Q: How does a binder grip a helical surface where leucines and phenylalanines lie among charged side chains? That is the problem posed by this ribbon-helix-helix domain-containing protein from Rhodobacterales.

The target sequence is: MSRPVKRSLTLKGHRTSVSLEDDFWKAFRDIAAEKNLPINVLAAKIDAERDLDTGLASAIRLYVLHHFRNAS

The starting nanobody is: EVQLVESGGRLVRTGGSLRLSCAASGLTPSFALYSWFRQAPGKEREVVADIANIGSPTWHADFVKGRFTISRDNAKNTVYLQMNSLKPEDTAVYYCARKDRSAKDRRRHWGQGTQVTVSS

This is the structural model for those sequences.
């Protein structure tokens, strides 16, 4: 039901934004906290590793899905 | 409290198609992961596909990629598995599962399973 909301990120010194649903954004922040990483650092890692055909927002959603699937 | 009810499993021929359904009840607005698993006789239960509760993203195991597609109808609170190009190796009991983001309960909730049999 939730709609994507524009979220600001800073990747290697450059501001960008992603549109993410509230539940995905919250889950992403929780993962960053679990890993003791700043959210911008985690986002930069995902951005660097994503397929060229996958936008950053989509890559973050997939990261959250994969993390949740593997969590005990 | 989550209840999952699978349906649609039956006997089909090699090369055929089948659509499985998983009706969910007891919804919460939190993040949730729906999955299809399968278990063939004498084998361990294995994950086939995942979908987030909002309908995307999805993930499919390599052994079904290009043949099976998971989807969700949010209005009906129903998860589907479209199975195309079926092979005898796909014969198994297929289970729907859901995993919630609840801090209190991280266990998967399982349906009863539906039998899919693929004949030569």
């Amino acid at each position: 039901m939730s709609r994507p909301v524009k979220r600001s990120l800073t990747l290697k010194g450059h501001r960008t934004s992603v549109s993410l649903e509230d539940d995905f954004w919250k889950a992403f922040r929780d993962i960053a906290a679990e890993k003791n990483l700043p959210i911008n650092v985690l986002a930069a890692k995902i951005d660097a590793e994503r397929d060229l055909d996958t936008g950053l927002a989509s890559a973050i959603r997939l990261y959250v899905l994969h993390h949740f699937r593997n969590a005990s | 409290e989550v209840q999952l009810v699978e349906s649609g499993g039956r006997l089909v021929r090699t090369g055929g198609s089948l659509r499985l359904s998983c009706a969910a009840s007891g919804l919460t607005p939190s993040f949730a992961l729906y999955s299809w698993f399968r278990q063939a006789p004498g084998k361990e239960r294995e994950v086939v596909a995942d979908i987030a509760n909002i309908g995307s993203p999805t993930w499919h195991a390599d052994f079904v990629k290009g043949r099976f597609t998971i989807s969700r109808d949010n209005a009906k609170n129903t998860v589907y598995l479209q199975m195309n190009s079926l092979k005898p190796e796909d014969t198994a009991v297929y289970y729907c599962a859901r995993k919630d983001r609840s801090a209190k309960d991280r266990r998967r909730h399982w349906g009863q399973g539906t039998q899919v049999t693929v004949s030569s």

A: It has to cover greasy groups without stranding charges away from water. All structures and binding effects here come from prediction, not experiment. Numbering runs sequentially along each chain, not by an antibody scheme.

Q: True or false: Ile54Ala, in the binder's CDR2, changes binding very little.

A: True, as predicted. Isoleucine rests against target Glu21 and Phe24, whereas alanine only grazes target Met1. New contacts from binder Phe31 and Trp59 may compensate. The starting design remains the current lead.

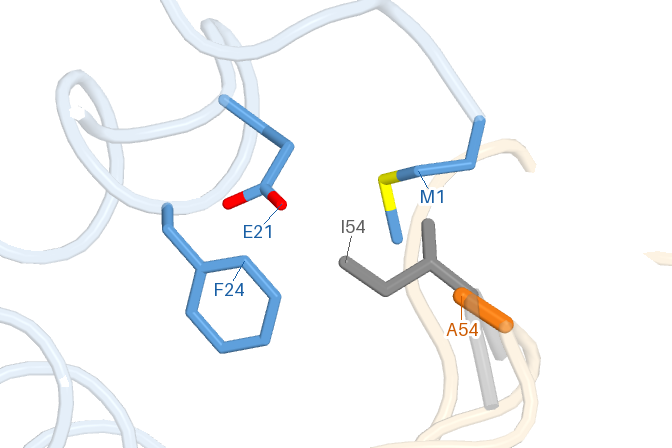
Ile54Ala, with the old side chain gray, the new one orange, and target Met1, Glu21 and Phe24 blue. Each close-up shows one of several predicted models, with close polar atoms joined by dashes; only those that persist from model to model count as bonds in the text.

Q: Could Ser30Lys/Ile54Asp, in CDR1 and CDR2, boost affinity?

A: No, predicted binding falls, and the mutant cannot be placed reliably. Ser30 originally just brushes target Asp23. Aspartate near target Glu21 and Phe24 could bring repulsion and lose hydrophobic contact, but either replacement may be responsible.

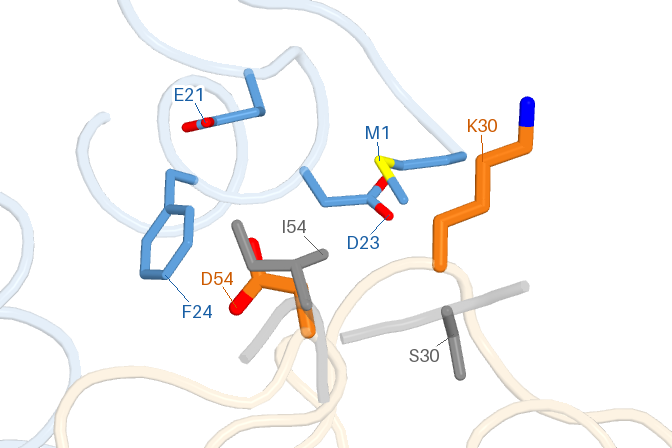
Ser30Lys/Ile54Asp with target Met1, Glu21, Asp23 and Phe24.

Q: Does Ser30Met/Asp50Glu improve recognition of the target?

A: No, modelled recognition worsens, with no dependable pose. Asp50 in CDR2 contacts target Leu65 and forms a salt bridge with target Arg69. A longer acid might spoil that geometry, though the methionine's effect is not separated.

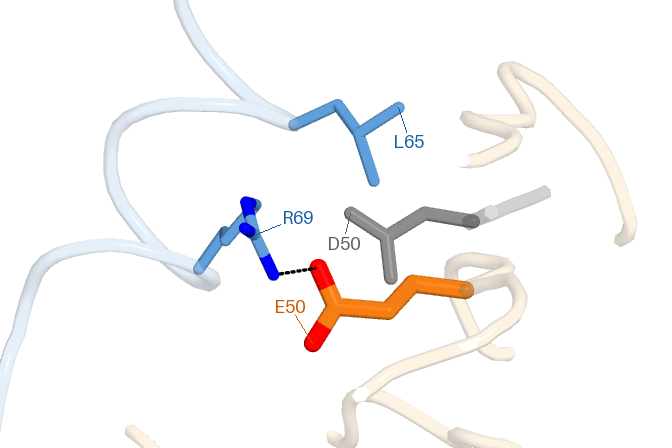
Asp50Glu with target Leu65 and Arg69.

Q: True or false: Phe31Ile, in CDR1, makes little difference.

A: True, computed binding stays level. The ring contacts target Phe24, Val64 and Phe68, while isoleucine meets target Asp23 and Phe24. Binder Pro57 and Trp59 also shift their contacts. An aromatic ring seems dispensable here.

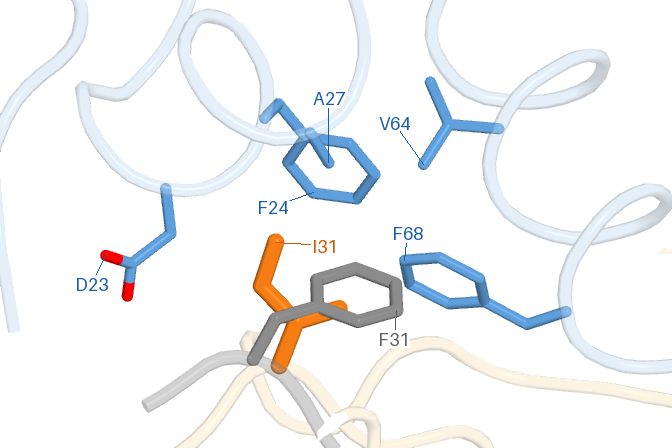
Phe31Ile with target Asp23, Phe24, Val64 and Phe68.

Q: Could Ser56Asn, in CDR2, strengthen binding?

A: No, binding is expected to stay level. Serine skims target Phe24, and asparagine skims that residue and target Arg61, so neither seems to contribute much.

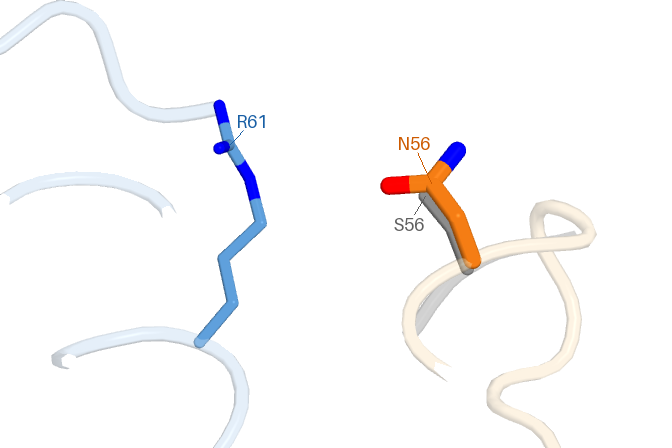
Ser56Asn with target Arg61.

Q: Does Pro29Asn/Ser30Pro, in CDR1, improve recognition?

A: No, predicted recognition is about the same. Both original residues lightly touch target Asp23. Pro30 still does, while Asn29 has no stable contact, suggesting that these positions are peripheral.

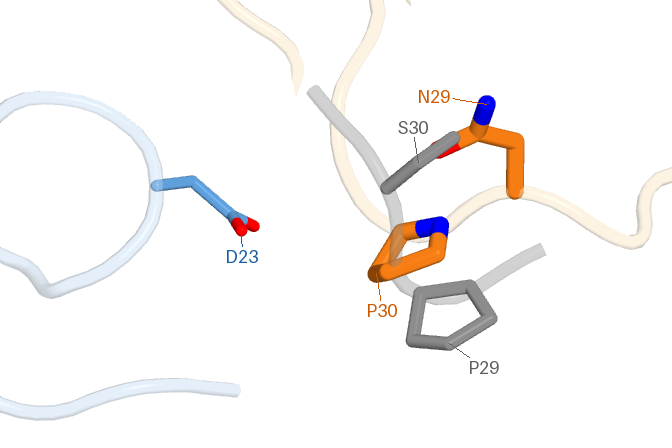
Pro29Asn/Ser30Pro with target Asp23.

Q: True or false: Thr58Ile, in CDR2, hardly alters binding.

A: True, by prediction. Threonine grazes target Leu62 and Leu65, and isoleucine only the former. The added hydrophobic surface apparently finds little to cover.

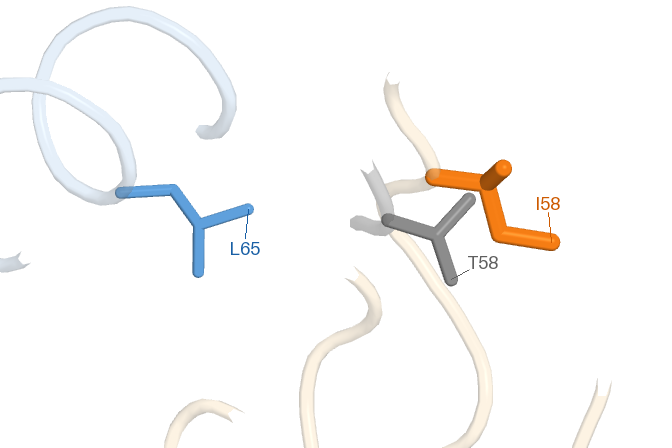
Thr58Ile with target Leu65.

Q: Could Arg106Ile/Arg108Tyr, in CDR3, boost affinity?

A: No, computed affinity holds level. Position 106 goes from no stable contact to brushing target Ser72. Arg108's hydrogen bond to the backbone of target Arg69 gives way to a faint tyrosine contact, but binder Lys99 picks up a bond to that backbone, perhaps offsetting the loss.

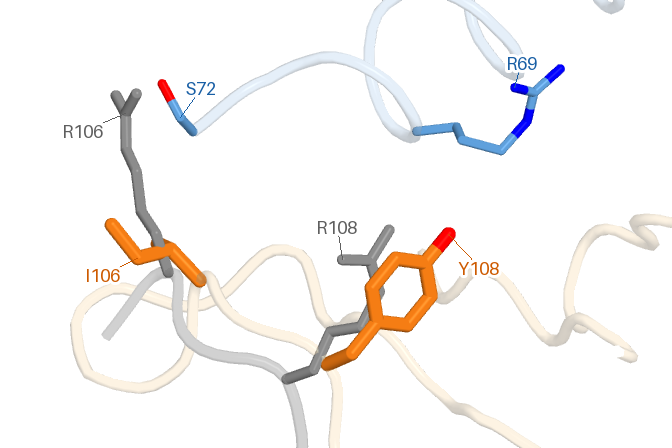
Arg106Ile/Arg108Tyr with target Arg69 and Ser72.

Q: Does Phe31Tyr confer better recognition?

A: No, predicted recognition worsens, and no reliable pose emerges. Phenylalanine lies against target Phe24, Val64 and Phe68, where an added hydroxyl might be crowded or lack a hydrogen-bond partner. The starting design is still the current lead.

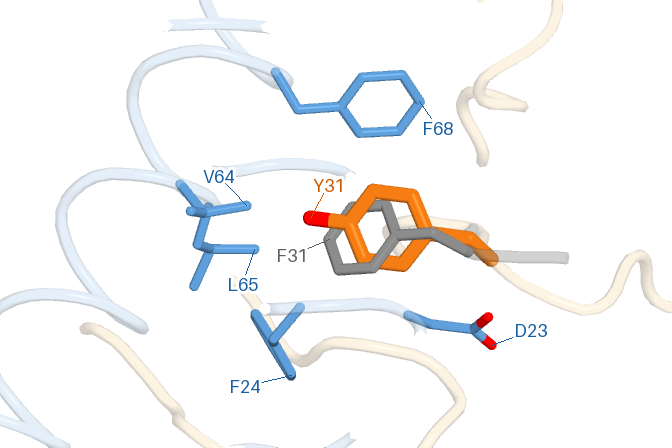
Phe31Tyr with target Phe24, Val64, Leu65 and Phe68.

Q: True or false: Arg101Ile, in CDR3, changes binding very little.

A: False; predicted binding improves greatly, and this mutant becomes the current lead. Arginine contacts target Ala27 and Phe68 and pairs with target Asp30. Isoleucine keeps only the Phe68 contact, while binder Arg106 now reaches that ring and forms a salt bridge with target Glu34. Binder Phe31 and Leu33 leave the ring. A compact hydrophobe may suit this spot better and let the loop settle differently.

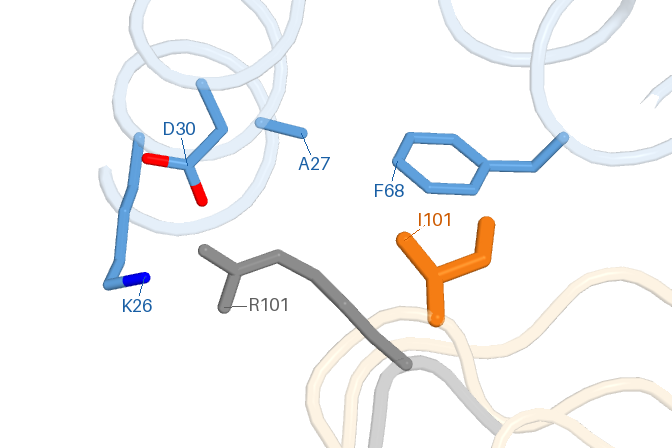
Arg101Ile with target Lys26, Ala27, Asp30 and Phe68.

Q: Could Phe31Ile/Leu33Asp, in CDR1, strengthen binding?

A: No, predicted binding drops sharply, leaving no trustworthy pose. In the current lead, Phe31 contacts target Met1, Asp23 and Phe24, and Leu33 contacts target Leu65 and Arg69. Since Phe31Ile alone is tolerated in the starting design, burying aspartate against a leucine is the likelier problem.

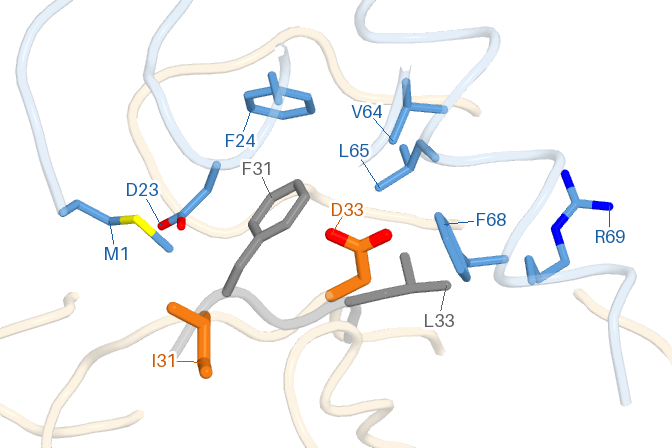
Phe31Ile/Leu33Asp laid onto the earlier design's pose, with target Asp23, Phe24, Leu65 and Arg69.

Q: Does Trp59Gln, in CDR2, improve recognition?

A: Yes, modelled recognition improves, and the replacement is carried forward. Tryptophan lies against target His66 and Arg69, glutamine against target Leu65 and Arg69. Binder Leu33 and Ala52 gain contacts with target Phe68 and Phe24, respectively, so the smaller side chain may let its neighbours sit closer.

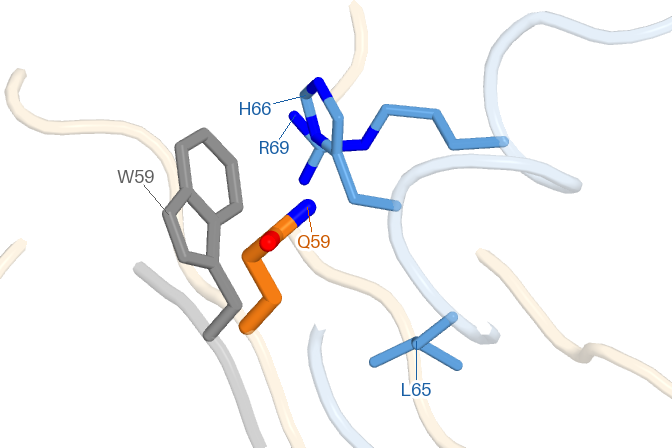
Trp59Gln with target Leu65, His66 and Arg69.

Q: True or false: Phe31Gly leaves binding much as in the current lead.

A: False; computed binding deteriorates severely, and the mutant's placement is uncertain. Glycine removes the side chain covering target Asp23, Phe24, Ala27 and Val64, probably leaving a gap and loosening the loop.

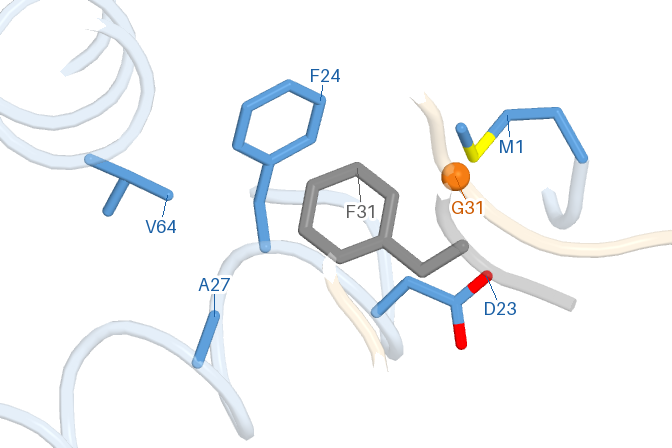
Phe31Gly with target Asp23, Phe24, Ala27 and Val64.

Q: Could Ser102Leu/Arg108Phe, in CDR3, boost affinity?

A: Yes, predicted affinity rises, and both replacements are kept. Serine has no lasting contact, whereas leucine lies across target Asp23, Lys26 and Ala27. Phenylalanine leans on target Arg69, replacing the hydrogen bond to its backbone. Both may exploit the carbon-rich parts of charged residues, outweighing some hydrophobic contacts lost elsewhere, but their shares are unknown.

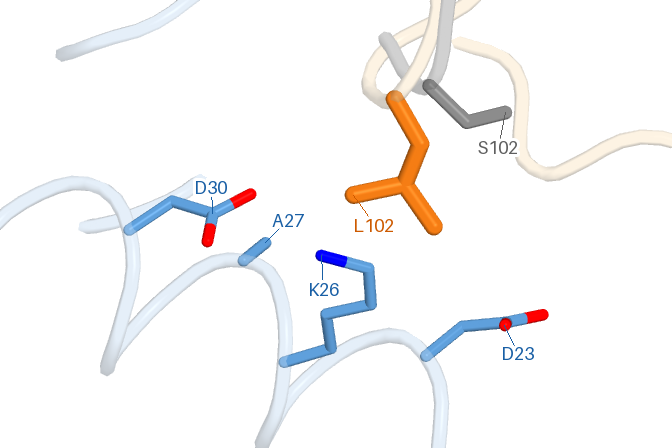
Ser102Leu with target Asp23, Lys26, Ala27 and Asp30.

Q: Does Phe31Leu/Gln59Trp confer better recognition?

A: Yes, predicted recognition improves, making this the current lead. Leucine keeps the ring's contacts with target Asp23 and Phe24, and adds target Met1 and a backbone hydrogen bond to that aspartate. The restored tryptophan keeps target His66 but gives up target Leu65, which binder Ala52 now meets. Neither replacement can take sole credit, and the preference at position 59 may depend on its surroundings.

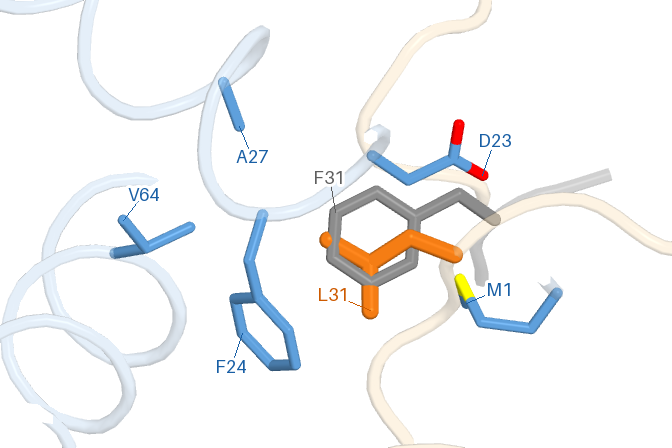
Phe31Leu with target Met1, Asp23 and Phe24.

Q: True or false: Ser35Glu, in CDR1, has little effect on binding.

A: False; modelled binding deteriorates greatly. Serine only grazes target Arg69, while glutamate presses against target Arg69 and Asn70 and hydrogen-bonds to the latter's backbone. Other contacts appear too, but binder Leu33, Ala52 and Lys99 lose their hold on target Arg69, Leu65 and Ala71, respectively. The contacts alone do not explain so large a drop; burying a charge may be costly.

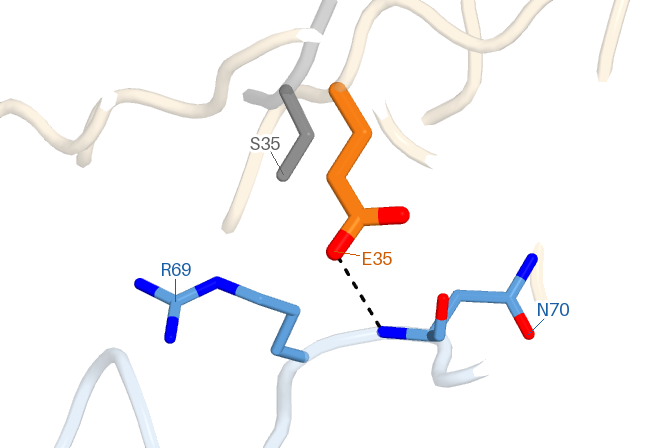
Ser35Glu with target Arg69 and Asn70.

Q: Which design comes out best overall?

A: The one carrying Phe31Leu/Arg101Ile/Ser102Leu/Arg108Phe, with Trp59 as at the start. Its interface is confidently modelled, and it is predicted to bind far better than the starting nanobody.

Its sequence is: EVQLVESGGRLVRTGGSLRLSCAASGLTPSLALYSWFRQAPGKEREVVADIANIGSPTWHADFVKGRFTISRDNAKNTVYLQMNSLKPEDTAVYYCARKDILAKDRRFHWGQGTQVTVSS

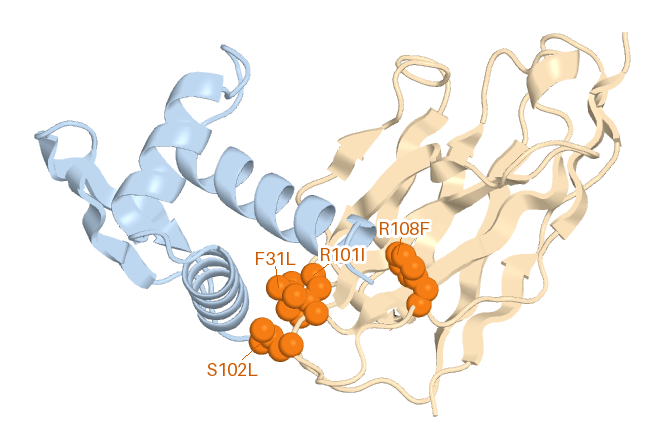
The final complex, with the target pale blue, the binder pale orange, and side chains that differ from the start as orange spheres.

Q: What does this target want from a binder?

A: The predictions favor nonpolar cover over target Phe24, Leu65 and Phe68. In CDR1, that means a sizeable hydrophobe at position 31, with leucine in the best design, and retaining Leu33. In CDR3, they favor isoleucine at 101 against target Phe68, plus Leu102 and Phe108 as a pair, beside target Ala27 and Arg69. The best design also keeps binder Ala52 and Pro57 on the hydrophobic patch, Asp50 paired with target Arg69, and Lys99 bonded to the target backbone.

Binder positions 29, 56 and 58 tolerate the replacements tried, 54 accepts alanine, and 59 can hold glutamine or tryptophan. The predictions argue against glycine or tyrosine at 31 and glutamate at 35. They also caution against aspartate at 33 or 54 and glutamate at 50, though that evidence comes only from double mutants.